The target was the antirestriction protein ArdA from Bacteroidales.

Target sequence: MQEMVLTSPKSAHKSMKEQFESVSSYIVDYLWDQPAIYCGTYKKYNEGSLFGAWLDLRTFDSYEEFIDVCKQLHADEEDPELMFQDYQCFPAEWYSESCMDEEVFDKIIAFIQMDDDKQKAFKAYVSATGDDSISDFEDSYEGEYDSEEDFATHIVNECYDLERMMGNLSYYFDYKAFARDLFISDYIFEDGYVFRR

Starting nanobody, numbered sequentially along the chain: QVQLQESGGGLVQAGGSLRLSCAASGNNDFIFTMGWYRQAPGKERELVAGIGYSGRTKYADSVKGRFTISRDNAKNTVYLQMNSLKPEDTAVYYCAVYIQDLENPPDTYDYWGQGTQVTVSS

A model of the two together, with the target as the first chain:
Amino acid sequence: MQEMVLTSPKSAHKSMKEQFESVSSYIVDYLWDQPAIYCGTYKKYNEGSLFGAWLDLRTFDSYEEFIDVCKQLHADEEDPELMFQDYQCFPAEWYSESCMDEEVFDKIIAFIQMDDDKQKAFKAYVSATGDDSISDFEDSYEGEYDSEEDFATHIVNECYDLERMMGNLSYYFDYKAFARDLFISDYIFEDGYVFRR
Amino acid sequence: QVQLQESGGGLVQAGGSLRLSCAASGNNDFIFTMGWYRQAPGKERELVAGIGYSGRTKYADSVKGRFTISRDNAKNTVYLQMNSLKPEDTAVYYCAVYIQDLENPPDTYDYWGQGTQVTVSS
């Protein structure tokens, strides 16, 4: 059996350029902050090569497509063991050097498709609760409010009829005290975002 | 090492057109993205337009519909067609490129041209 003989350093540069070109529509543009992950392999890393690419996570429609692109980038390896060497613009809790499973990928894609305000709300939720479930966030998210008292006023207006319950005494209702009680037991206020406990 | 040669600037009356060109030469590592920035006196440098290797483009809102960016990957050259020019477009226009260092990936570099003056008279 004849082994393939590697060509000169000039040909090696062309091979790397050809590999980058094969996935060029998925590579970050560097003119924009982009949700992205750097995809190399353990084989190349162990041989002293950091060859890989920053892949723009907004360009993938599915986990299968993402994995296929990673394998195409490293098509010189028969069965590449992917090594994700860096990431940006998604929660650190979802980054792993050694793997990206479909459940985590789907969470990342759901996060990056949120508008800026919803992304900030989700980050506040994770910071306040430690829970990174998209469905738990969506089930508990009550909206953005200027203050705890502003939210308490909203709850009173939407859920109670103070005038019917208290008559003229409703004018003296202590919204600040009510807000304090709500946020001790029933709600979380983080960075202007409100969540149910 | 990469050198950028800009051309196409100058003086033009409002409503006129100019076409800027920027050719990258030298090491010829992989050029991901090419773009144009501008800086008017007393203002910060701002992105005007950018184009990725695959042809994906981004434009500043102020130039959308009037300016068109394109690139020729074989020549490592980026073009900015500027139509319906306004006095507000007066600035020094800078070419920028973002390059993957093929000898030391994942390192990337940005290189900047010297700038070309565009002046739009009313």

All structures and outcomes below reflect a model's prediction of the interface, and none was measured in a laboratory.

## Positions 50, 53, 98 and 102

The mutant combining G to R at position 50, Y to F at 53, Y to F at 98 and L to K at 102 was dropped, with weaker predicted binding. In the starting design, binder G50 had grazed target L31 and W32, Y53 had met target S24, Y98 target L31, and L102 target M16, K17 and F20. The mutant could not be placed reliably, so the responsible replacement remained unknown.

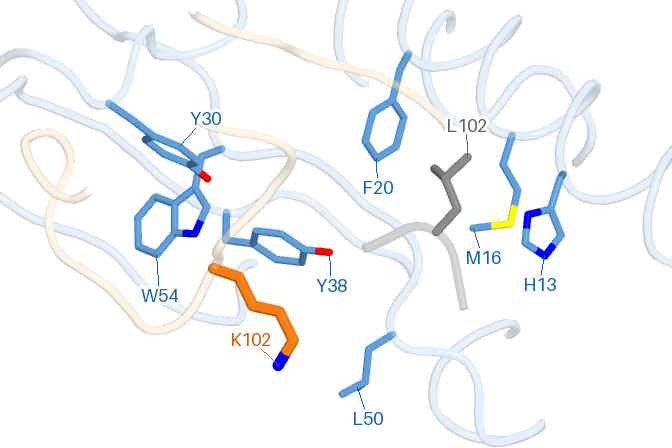
L to K at position 102, overlaid on the earlier pose near target M16 and F20, with the old side chain gray, the new one orange and target residues blue. The close-ups each come from a single predicted structure, whose polar contacts are dashed; only those that persist from model to model count as bonds in the text.

## Position 32

The mutant with F to I at position 32 was predicted to bind better and became the working design. In CDR1, the phenylalanine had rested against target F20, I27 and Y30, whereas isoleucine engaged only Y30. Fewer contacts did not explain a gain, although a compact hydrophobic side chain may have fitted more easily than a ring.

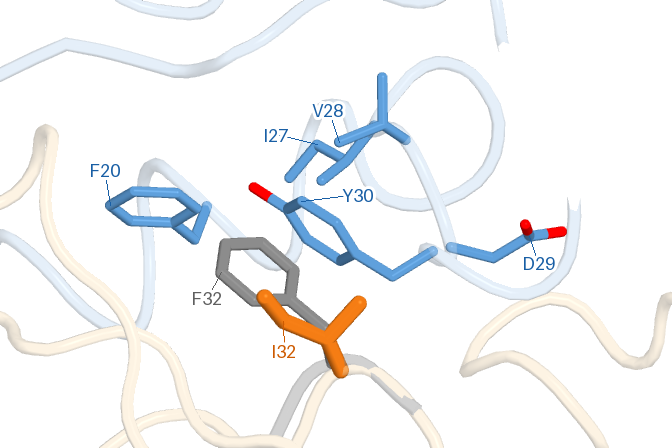
F to I at position 32, beside target F20, I27 and Y30.

## Position 98

With Y to L at position 98, the binder outperformed the working design in predicted binding, and the replacement was carried forward. This CDR3 residue lay against target Y30 both before and after the change. Leucine perhaps offered the target's ring a nonpolar surface with less bulk and no hydroxyl to accommodate.

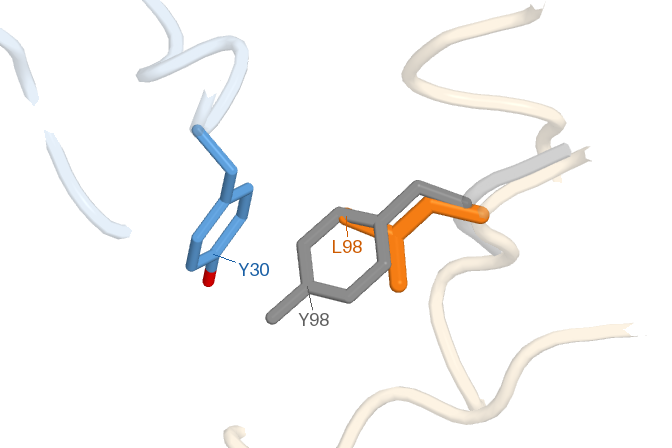
Y to L at position 98, beside target Y30.

## Position 57

Replacing T with I at position 57 left predicted binding about the same, and threonine was retained. It had only brushed target L31 and W32 from CDR2, and isoleucine only brushed W32. At so peripheral a site, extra hydrophobic surface apparently had little to bury.

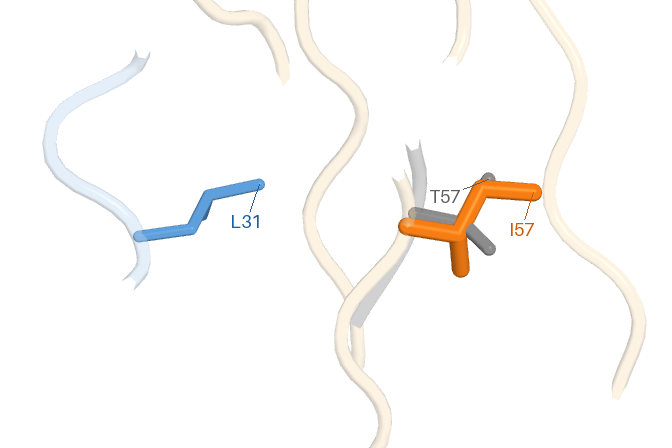
T to I at position 57, near target L31.

## Positions 32, 58, 100 and 106

The mutant combining I to K at position 32, K to F at 58, Q to L at 100 and P to F at 106 was discarded, with far weaker predicted binding. Binder K32 formed a salt bridge with target D29 and a hydrogen bond to the S24 backbone, but no longer touched Y30. Binder F58 lay against target D29 and Y30, giving up the lysine's contact with L31 and W32 and its hydrogen bond to the L31 backbone.

Binder L100 lost the glutamine's contact with target F20, while F106 left target L50 and engaged Y38, W54 and D86. Binder T33 and T108 also parted from target L31 and Y30, respectively. The new interactions apparently failed to offset these losses, though no single replacement could be blamed.

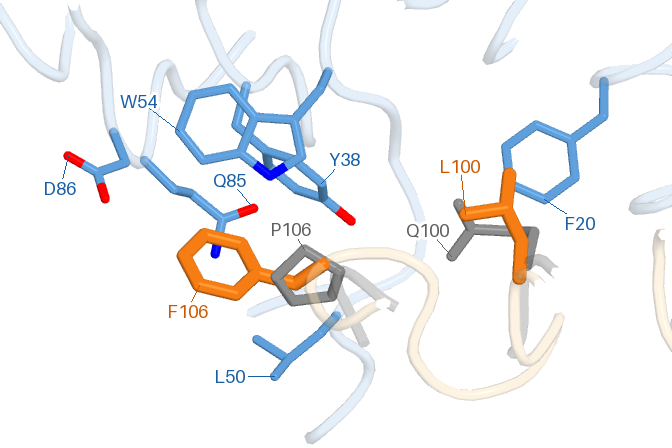
P to F at position 106 and Q to L at 100, with target F20, Y38, W54 and D86.

## Positions 33, 54, 102 and 106

The mutant carrying T to V at position 33, S to W at 54, L to E at 102 and P to R at 106 was predicted to bind far worse and was rejected. Valine lacked the hydroxyl of binder T33, which had hydrogen-bonded to the target D29 backbone. Tryptophan added bulk where binder S54 had met target S25, and charges replaced the binder's L102 and P106, previously against target F20 and L50, respectively. No dependable pose emerged to distinguish these effects.

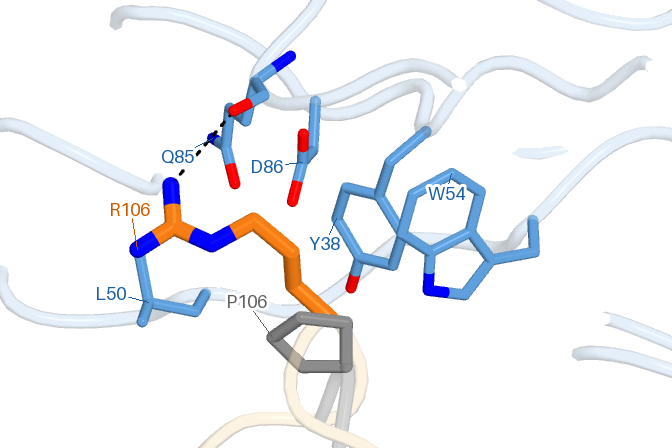
P to R at position 106, with target Y38, L50 and Q85.

## Position 52

With G to L at position 52, the binder matched the working design in predicted binding, and glycine stayed. Glycine had scarcely reached target D29 and L31, whereas leucine contacted V28, D29 and W32. However, binder I32 lost target Y30, and binder T33 exchanged its hydrogen bond to the D29 backbone for one to the side chain. The gains and losses seemed to cancel.

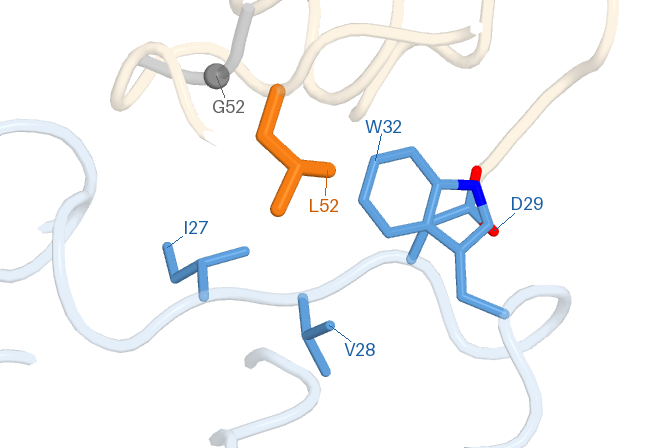
G to L at position 52, beside target V28, D29 and W32.

## Position 105

Changing P to R at position 105 weakened predicted binding, so the replacement was not kept. Proline had lain against target L50 and F51, and arginine retained only L50. Binder D29 and L102 also lost target H13, and binder T108 lost target Y30. A long, charged side chain probably suited this hydrophobic target loop poorly.

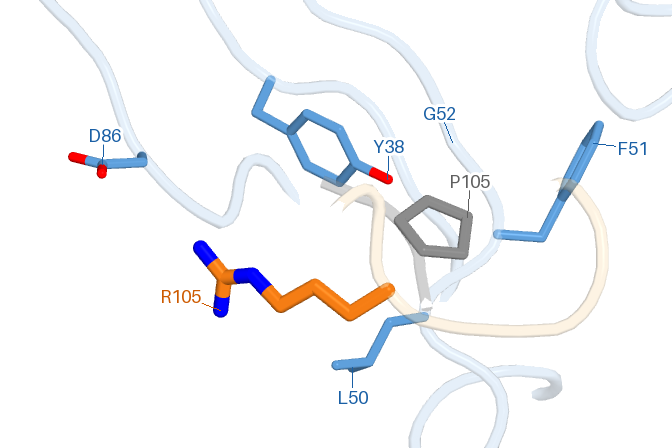
P to R at position 105, beside target L50 and F51.

## Position 56

The mutant with R to K at position 56 brought neither gain nor loss in predicted binding, and arginine remained. Lysine preserved the salt bridges to target D29 and D56 but lacked arginine's hydrogen bond to the target I27 backbone. This suggested that positive charge mattered more here than the particular group carrying it.

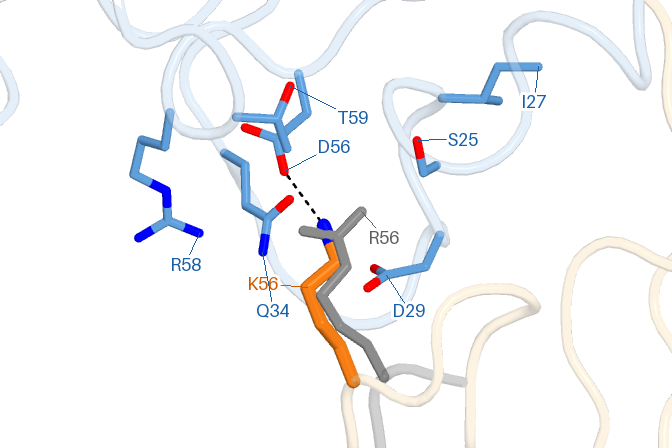
R to K at position 56, with target I27, D29 and D56.

## Position 108

The mutant with T to E at position 108 was predicted to bind far worse and was set aside. Threonine had rested against target Y30, whereas glutamate made no stable contact. Binder L98 also lost Y30, and binder P105 and P106 lost target F51 and L50, despite new CDR3 contacts elsewhere. A carboxylate, poorly suited to an acidic target, may have unsettled the whole loop.

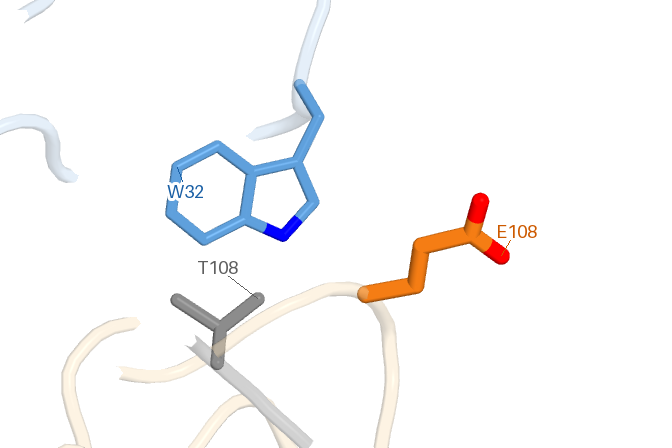
T to E at position 108, with the old binder overlaid on the new pose and target W32 drawn.

## Position 28

With N to V at position 28, the binder fell short of the working design in predicted binding, and asparagine was kept. It had made only glancing contact with target H13 and K17, and valine had no consistent partner. The neighbouring binder D29 lost its hydrogen bond to target H13, suggesting an indirect effect on the shape of CDR1.

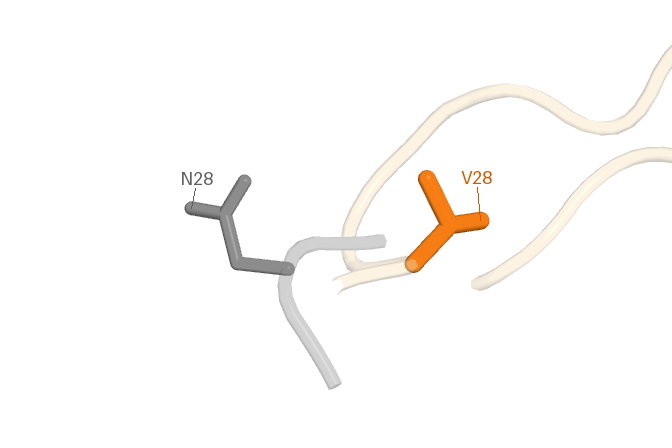
N to V at position 28, with the old binder overlaid on the new pose and no target residue close enough to draw.

## Positions 32, 57, 58 and 106

Together, I to Y at position 32, T to S at 57, K to R at 58 and P to A at 106 greatly weakened predicted binding, and none was retained. Binder Y32 reached target F20, I27 and Y30, as the original phenylalanine had, and S57 remained peripheral. Binder R58 kept target W32 but lost L31 and its backbone hydrogen bond, while A106 kept target L50 but lost Y38. The return of a ring at 32 and these lost contacts were all plausible, but inseparable, causes.

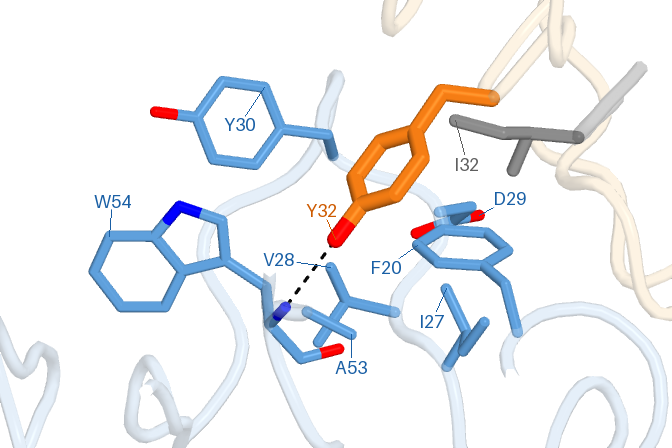
I to Y at position 32, beside target F20, I27 and Y30.

## Position 98

The mutant with L to E at position 98 was dropped, being predicted to bind worse. Glutamate still contacted target Y30, so the contacts alone did not explain the decline. Partly burying a charge against that ring was probably costly, consistent with leucine's earlier advantage over the more polar tyrosine.

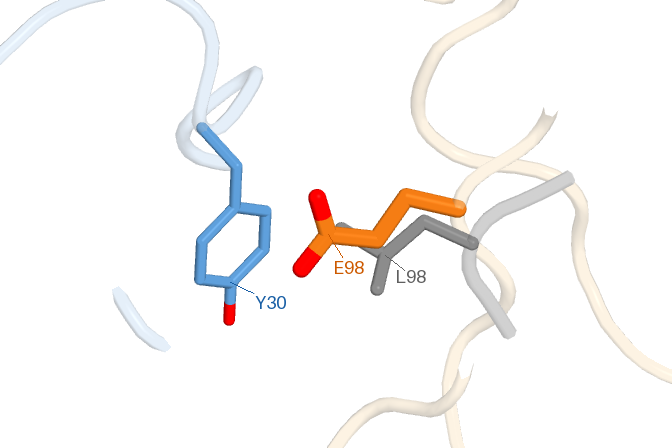
L to E at position 98, beside target Y30.

## Position 33

The mutant with T to R at position 33 was predicted to bind far worse and was rejected. Threonine's hydrogen bond to the target D29 backbone and its contact with L31 gave way to an arginine contact with target Y30. The pose shifted: binder Y53 and S54 formed hydrogen bonds to target D29, while binder F30 and I32 lost target E21 and Y30. Arginine was probably too large for the site, despite the acidic residue nearby.

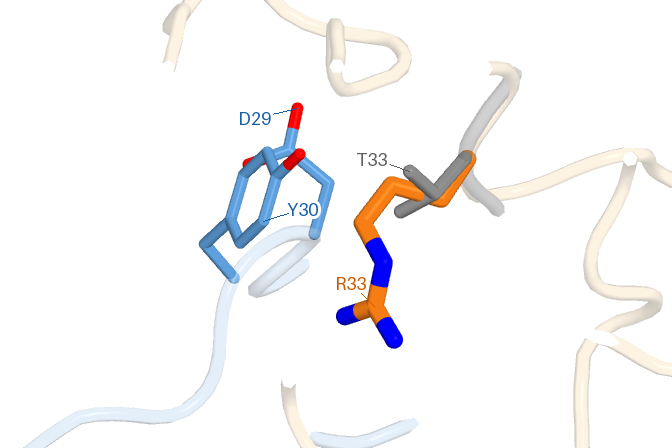
T to R at position 33, with the old binder overlaid on the new pose near target D29 and Y30.

## Positions 54, 103, 105 and 106

With S to A at position 54, E to G at 103, P to G at 105 and P to R at 106, the binder surpassed the working design in predicted binding and took its place. Binder A54 stayed against target S25. Where E103 had only skimmed target H13, G103 formed a backbone-to-backbone hydrogen bond with target F51. Binder G105 traded proline's nonpolar contacts for a similar bond with target L50 and another from its backbone to target Y38.

Binder R106 kept target Y38 and hydrogen-bonded to Q85, while binder N104 took up contact with target L50. Binder R56 lost its salt bridge to target D56 but gained a hydrogen bond to the S25 backbone. The glycines may have let CDR3 settle against the target's main chain, although no replacement was isolated. Indeed, R106 had also appeared in a mutant predicted to bind far worse.

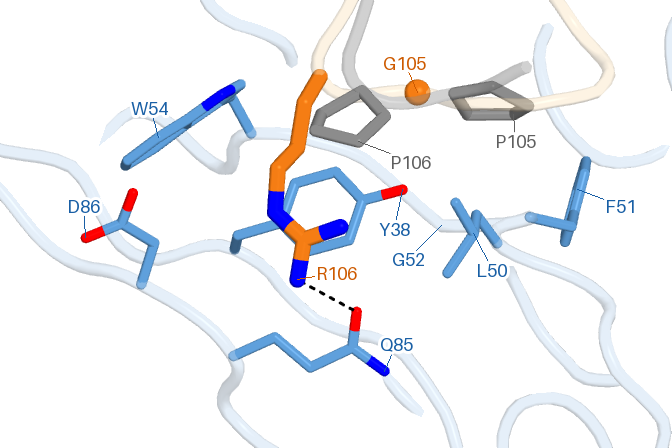
P to G at position 105 and P to R at 106, with target Y38, L50, F51 and Q85.

## Requirements of the ArdA surface

This last mutant was the best overall, with a confidently modelled interface and far better predicted binding than the starting design. It carried I32, A54, L98, G103, G105 and R106.

Final sequence: QVQLQESGGGLVQAGGSLRLSCAASGNNDFIITMGWYRQAPGKERELVAGIGYAGRTKYADSVKGRFTISRDNAKNTVYLQMNSLKPEDTAVYYCAVLIQDLGNGRDTYDYWGQGTQVTVSS

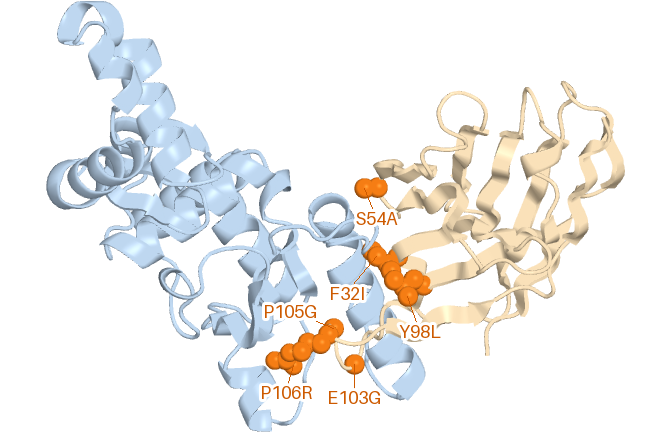
The final complex, with the target pale blue, the binder pale orange and side chains that differ from the start as orange spheres.

The predictions favored a binder built around the target loop from I27 to W32. Aliphatic residues at binder positions 32 and 98, together with T108, suited target Y30. The small, hydrogen-bonding T33 fitted beside target D29 and L31, and either positive residue served at binder position 56. Binder K58 held target L31 and W32, while Q100 and L102 covered target F20, although these positions were never varied alone.

Against target Y38, L50, F51 and Q85, the predictions favored glycines at binder positions 103 and 105 with arginine at 106, a preference seen only in combination with A54. Added hydrophobic bulk at 52 or 57 brought no predicted benefit. The replacements to avoid, by the same predictions, were glutamate at 98 or 108, arginine at 33 or 105, and valine at 28.